Side-chain replacements in a minibinder directed at a Gemmataceae S30EA protein

The starting design is an 84-residue minibinder that lays its third strand along a strand of its target, the sigma 54 modulation protein / S30EA ribosomal protein from Gemmataceae. All structures and binding changes here come from computational prediction of the interface, and none is measured.

Target sequence: MQVTVSARHGHLDDQTQAALREKAEGLLKYFERLVSVAVVVDLHQDHAHNVKVEITATAGHKHEFVATEANGDVVAAFGLAQDKIKQQIKHYKEKLHDHRRDPSHNDAGGK

Starting design: SEESKEGRRLANAFKKKLLKLGKKEGLKIVKLEIAFADGIYSVIFDFDDETVIFFIRSETFLDNVKNNPDFGKLIIDTVIELLQ

Predicted structure:
Amino acid sequence: MQVTVSARHGHLDDQTQAALREKAEGLLKYFERLVSVAVVVDLHQDHAHNVKVEITATAGHKHEFVATEANGDVVAAFGLAQDKIKQQIKHYKEKLHDHRRDPSHNDAGGK
Amino acid sequence: SEESKEGRRLANAFKKKLLKLGKKEGLKIVKLEIAFADGIYSVIFDFDDETVIFFIRSETFLDNVKNNPDFGKLIIDTVIELLQ
């Protein structure tokens, strides 16, 4: 399963669906190594007239990246949450790369 | 970037399979659409007060439709979980 979007308490019009598909394309290209991405949209507006978007991206070994955003616009909230997910994955990848590049192996050459 | 003729044929057959599976599981699907754009298949379920969408890269979607007999059940089970 690549990306799943669940919208509760309403429907997404055609224009919004097309915009989410475009953003999901970017997510799919970036998340090629992920096993799942779940997006929950709650269209019930809060007191600030915002809707909520939560993204849960799951990698192997049950590593999860979670972001939640609220905005007056579903597409904007999705994009903001998606950017946070990408940042978390980038930091995770950088930690793995730095660990592999700087092993604790010491041959004690000393020169 | 363009949907293949074979891809549309497979998507249309799969839509019929999903509708049959959904009825068997008691889902009240108002509308089901499988759309293609920009290398992505979108599987769109409309219910009375909810929408569930799967965005799947075309190569993954078509491979599963052709080679994974449980793919339809996986999608329907995921929809059921998301509606709860």

Binder residues T51, I53 and F55 pair through their backbones with target A7, V5 and V3. The loop preceding this strand meets target H9, G10 and H11, while binder D38, I40 and F55 lean against the target helix bearing R21 and E25. The binder's third helix reaches target M1 and S6.

The first candidate combines I40R and F47N and is expected to weaken binding. Binder I40 rests against target R21 and E25, whereas arginine forms a salt bridge with E25 but leaves R21. N47 preserves the backbone hydrogen bond to target H11, although binder D49 loses contacts with target H9 and G10. Either replacement could be responsible.

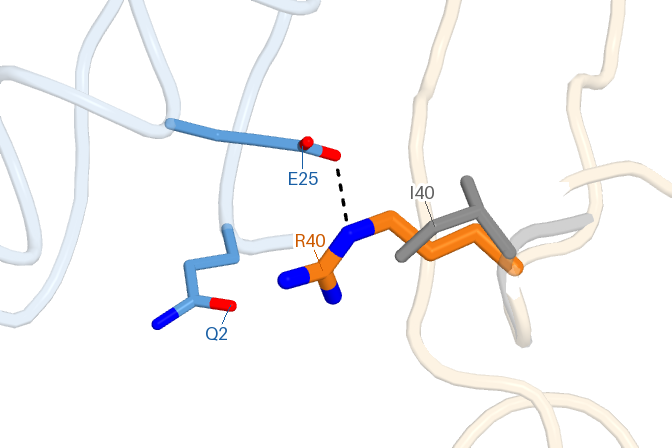
I40R near target Q2 and E25, with the earlier binder laid onto the new pose, the old side chain gray, the new one orange and target residues blue. Only one of the repeated predictions is pictured each time, with dashes for its possible hydrogen bonds; only those that persist from model to model count as bonds in the text.

I53R is a large loss for predicted binding. Besides pairing with target V5, the isoleucine lies against target Q17. With arginine the binder cannot be placed reliably, which suggests that a long, charged side chain suits this site poorly.

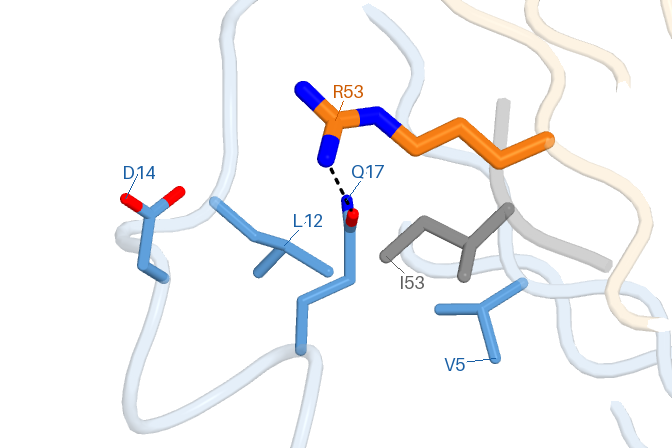
I53R with target V5, L12, D14 and Q17.

Between a candidate carrying F55Y and R57K and the best design so far, the latter is the better predicted binder. Tyrosine keeps the strand pairing but gives up phenylalanine's contacts with target L20 and A24, perhaps because its hydroxyl is unwelcome on that nonpolar surface. Position 57 moves from target L28 to Q2, and binder D38 loses its salt bridge with target R21. The effects of the two replacements cannot be separated.

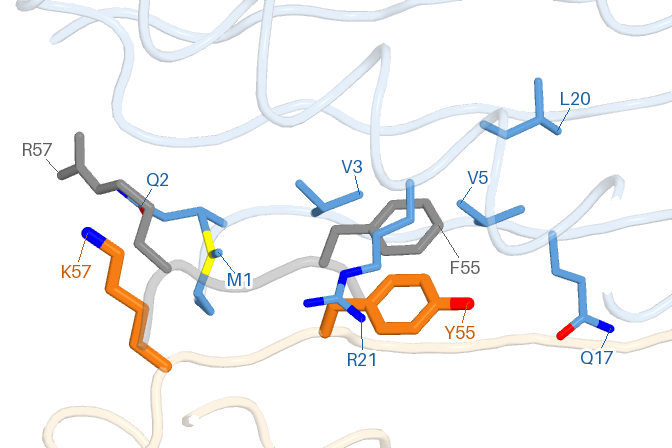
F55Y and R57K with target residues including Q2, V3, L20 and R21.

With T78F, modelled binding deteriorates. The threonine, in the binder's third helix, only grazes target M1, and phenylalanine only grazes target Q2, so the larger ring apparently finds little surface to bury. Binder L74 also loses contact with target M1.

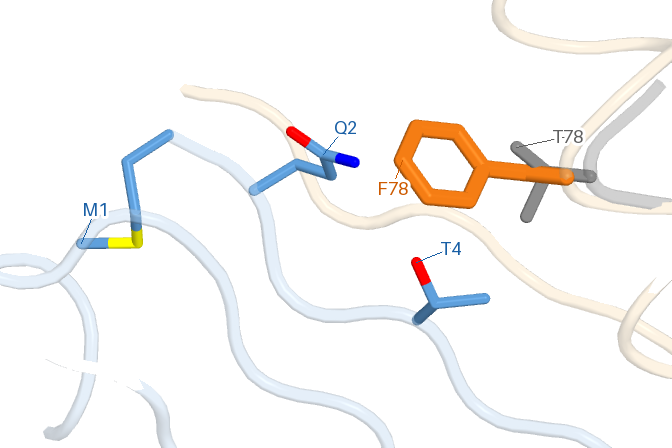
T78F with target M1, Q2 and T4.

Set against the best design so far, E50D is predicted to be about equivalent. The shorter acid still lies against target R8 and adds a hydrogen bond to the backbone of target H9. Binder L74 again leaves target M1, so that loss alone is unlikely to explain the T78F result.

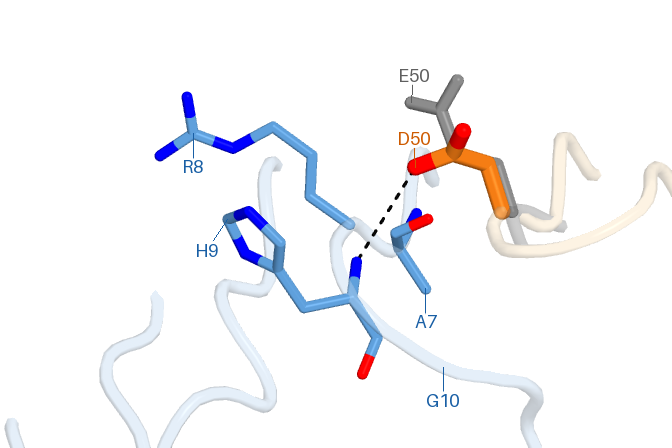
E50D with target A7, R8, H9 and G10.

S42W together with T51V is expected to weaken binding greatly. Binder S42 scarcely reaches target R21, and T51 pairs with target A7. One replacement adds bulk and the other removes a hydroxyl, but no dependable complex emerges to show which matters.

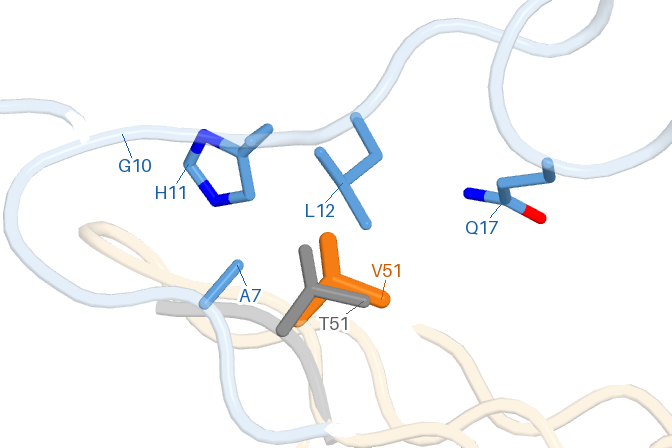
T51V laid onto the earlier design's pose, with target A7, G10, H11, L12 and Q17.

E50Q is a predicted gain for binding. Glutamine keeps the contact with target R8 and adds a hydrogen bond to target S6 and a backbone pairing with target G10, although binder L74 leaves target M1. A neutral amide seems to fit here better than either acid, despite the nearby arginine. This candidate displaces the start as the best design so far.

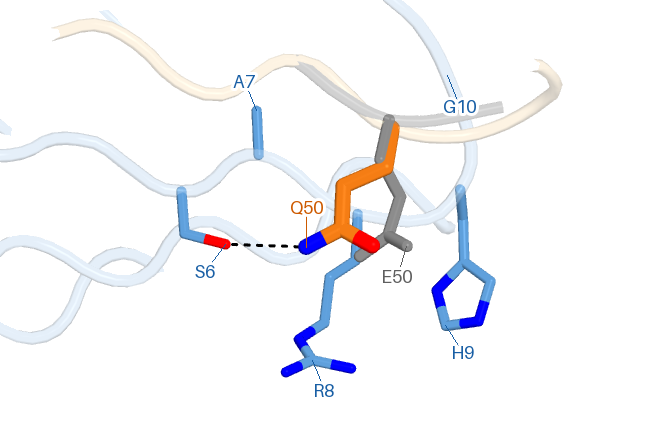
E50Q with target S6, A7, R8, H9 and G10.

Of the D48E candidate and the best design so far, neither is clearly the better predicted binder. Binder D48 hydrogen-bonds through its backbone to target H11, which glutamate merely brushes, so that bond appears dispensable.

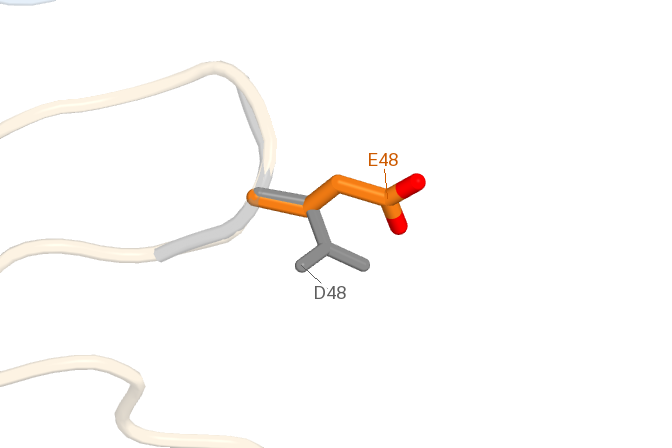
D48E, with no target residue close enough to draw.

When I53R is made alongside the retained Q50, computed binding deteriorates sharply. Arginine keeps the pairing with target V5 and the contact with Q17, and binder T51 gains a bond to target S6. However, binder A37 and D38 lose their contacts with target R21, and I40 leaves target E25. The added length and positive charge may unsettle the binder's seat on the target helix.

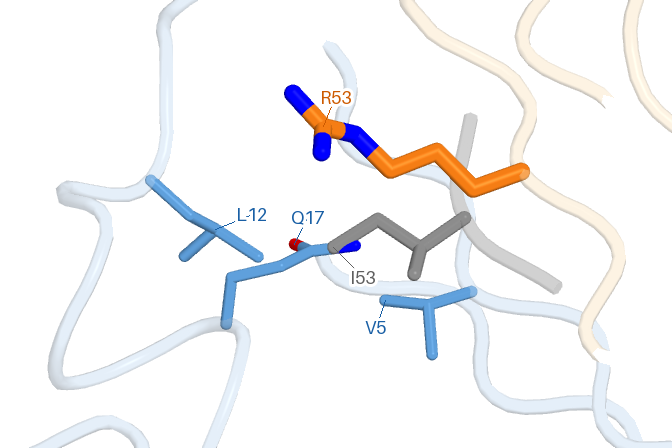
I53R with target V5, L12 and Q17.

Relative to the best design so far, Q50E with I53F is predicted to be far worse. This candidate gives up the glutamine that bonds to target S6 and G10 and puts a ring where isoleucine meets target Q17. Its placement is uncertain. Since the starting design tolerates E50, crowding by phenylalanine plausibly contributes.

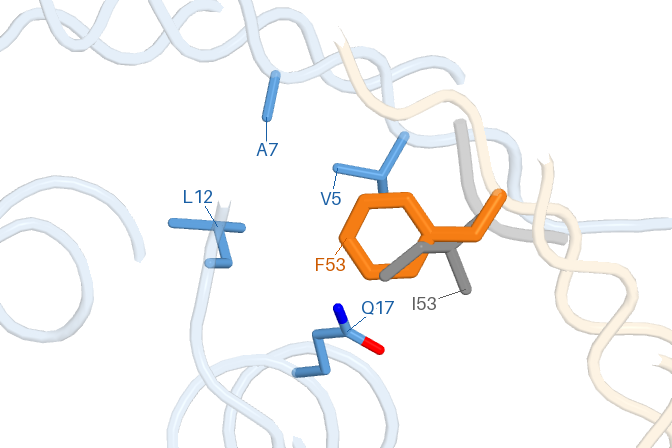
I53F with target V5, A7, L12 and Q17.

T51Q is expected to improve binding. Like threonine, glutamine pairs with target A7, but it also lies against target H11 and hydrogen-bonds to the backbone of L12. Binder Q50 gains a backbone bond to target H11 as D48 loses its own, and Q50 releases target S6 and R8. The longer polar side chain seems to repay these losses by reaching into the target loop, and T51Q is carried forward with E50Q.

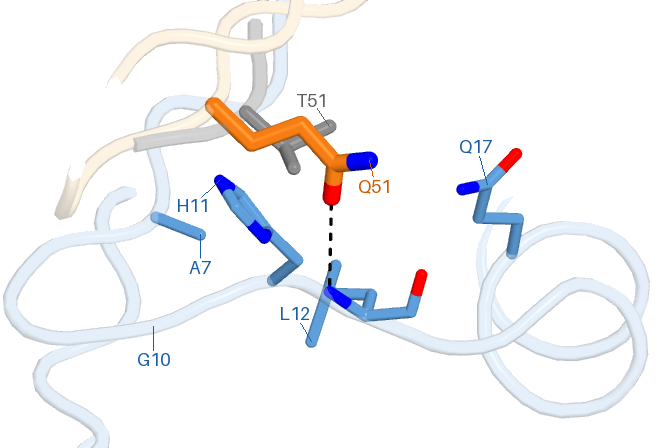
T51Q with target A7, G10, H11, L12 and Q17.

D48E, made on this new background, is essentially neutral for predicted binding. Both acids only skim target H11, so the extra length has little to act on.

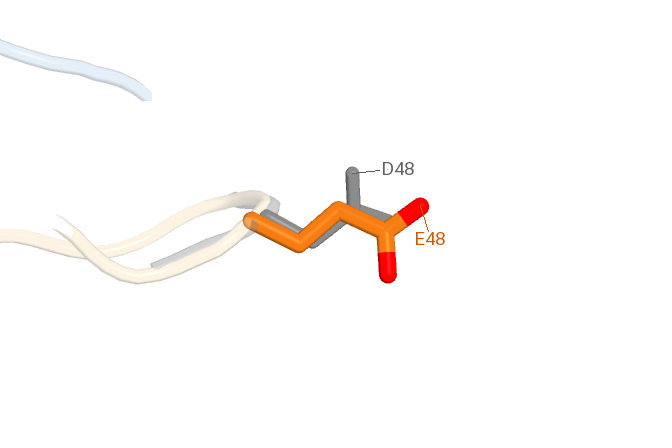
D48E, with no target residue near enough to appear.

Between the Q51Y candidate and the best design so far, the latter is by far the better predicted binder. Tyrosine keeps the pairing with target A7, touches H11 and L12, and hydrogen-bonds to H11 in place of the L12 backbone. The binder shifts, bringing its F55 and R57 against target A24 and L28, while its F47 and D49 lose contacts with target H9, G10 and H11. The rigid ring may be prising the two loops apart.

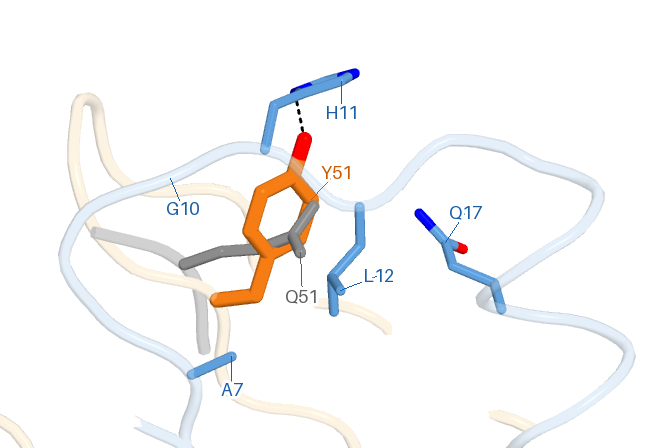
Q51Y with target A7, G10, H11, L12 and Q17.

With D48H, modelled binding holds roughly steady. Histidine, like aspartate, makes only glancing contact with target H11, suggesting that a negative charge is unnecessary here.

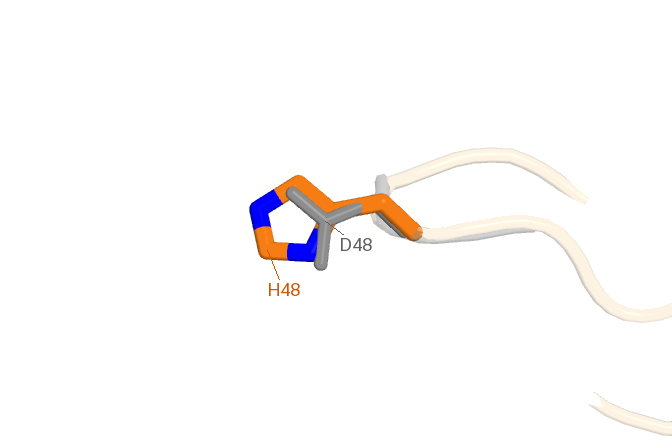
D48H, with no target residue within drawing distance.

Compared with the best design so far, D38R with Q51Y is predicted to be much worse. Binder position 38 trades a salt bridge with target R21 for one with E25, and I40 exchanges target R21 for L28. Tyrosine now keeps the bond to the target L12 backbone, and binder Q50 regains target S6 and R8. Yet binder F47 again loses its bond to target H11, and D49 its packing against target H9. Because Q51Y is so costly alone, the effect of D38R remains unclear.

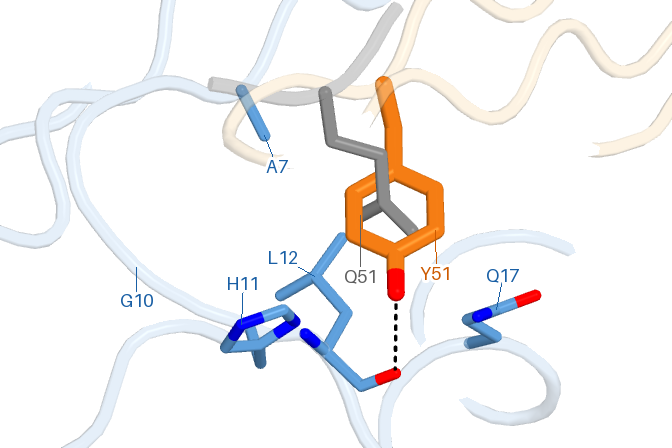
Q51Y beside target A7, G10, H11, L12 and Q17.

A35K with L82K is expected to improve binding. Binder A35 has no steady partner, whereas lysine reaches from the first strand to form a salt bridge with target D14. K82 retains leucine's contact with target S6 but loses the backbone bond to target R8. The new charge pair is a plausible explanation, though neither replacement is tested alone. Both are kept.

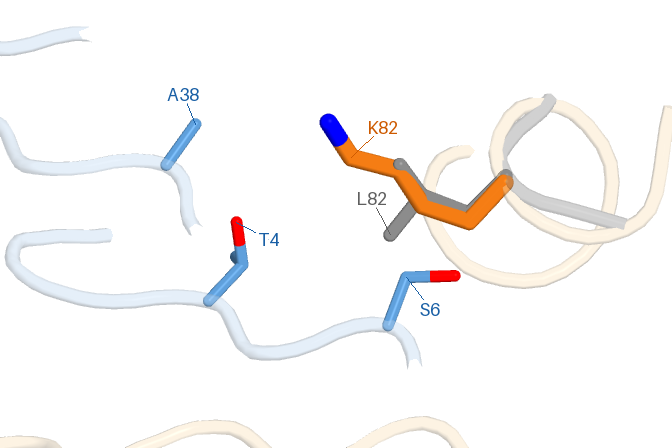
L82K with target T4, S6 and A38.

The best design overall carries A35K, E50Q, T51Q and L82K. Its interface is modelled with confidence, and it is predicted to bind far better than the start.

Final design: SEESKEGRRLANAFKKKLLKLGKKEGLKIVKLEIKFADGIYSVIFDFDDQQVIFFIRSETFLDNVKNNPDFGKLIIDTVIEKLQ

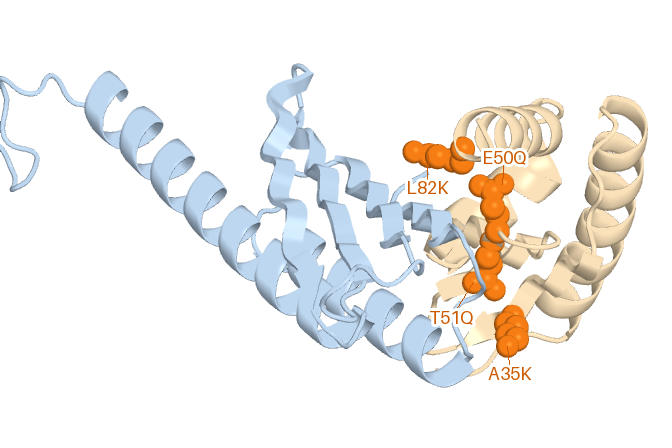
The final complex, with the target pale blue, the binder pale orange and side chains that differ from the start as orange spheres.

For this target, the predictions favor a binder strand paired with target A7, V5 and V3 through positions 51, 53 and 55. They prefer glutamine at 50 and 51, beside the target loop, and a compact nonpolar isoleucine at 53, and are consistent with keeping phenylalanine at 55 against the target's strand and helix. Binder F47 and D49 secure the target loop, D38 and I40 hold the helix, and lysines at 35 and 82 are favored as a pair, with K35 facing target D14. Position 48 tolerates either acid or histidine. The predictions argue against arginine and probably phenylalanine at 53, tyrosine at 51 and phenylalanine at 78, and caution that a new contact may not repay what it dislodges elsewhere.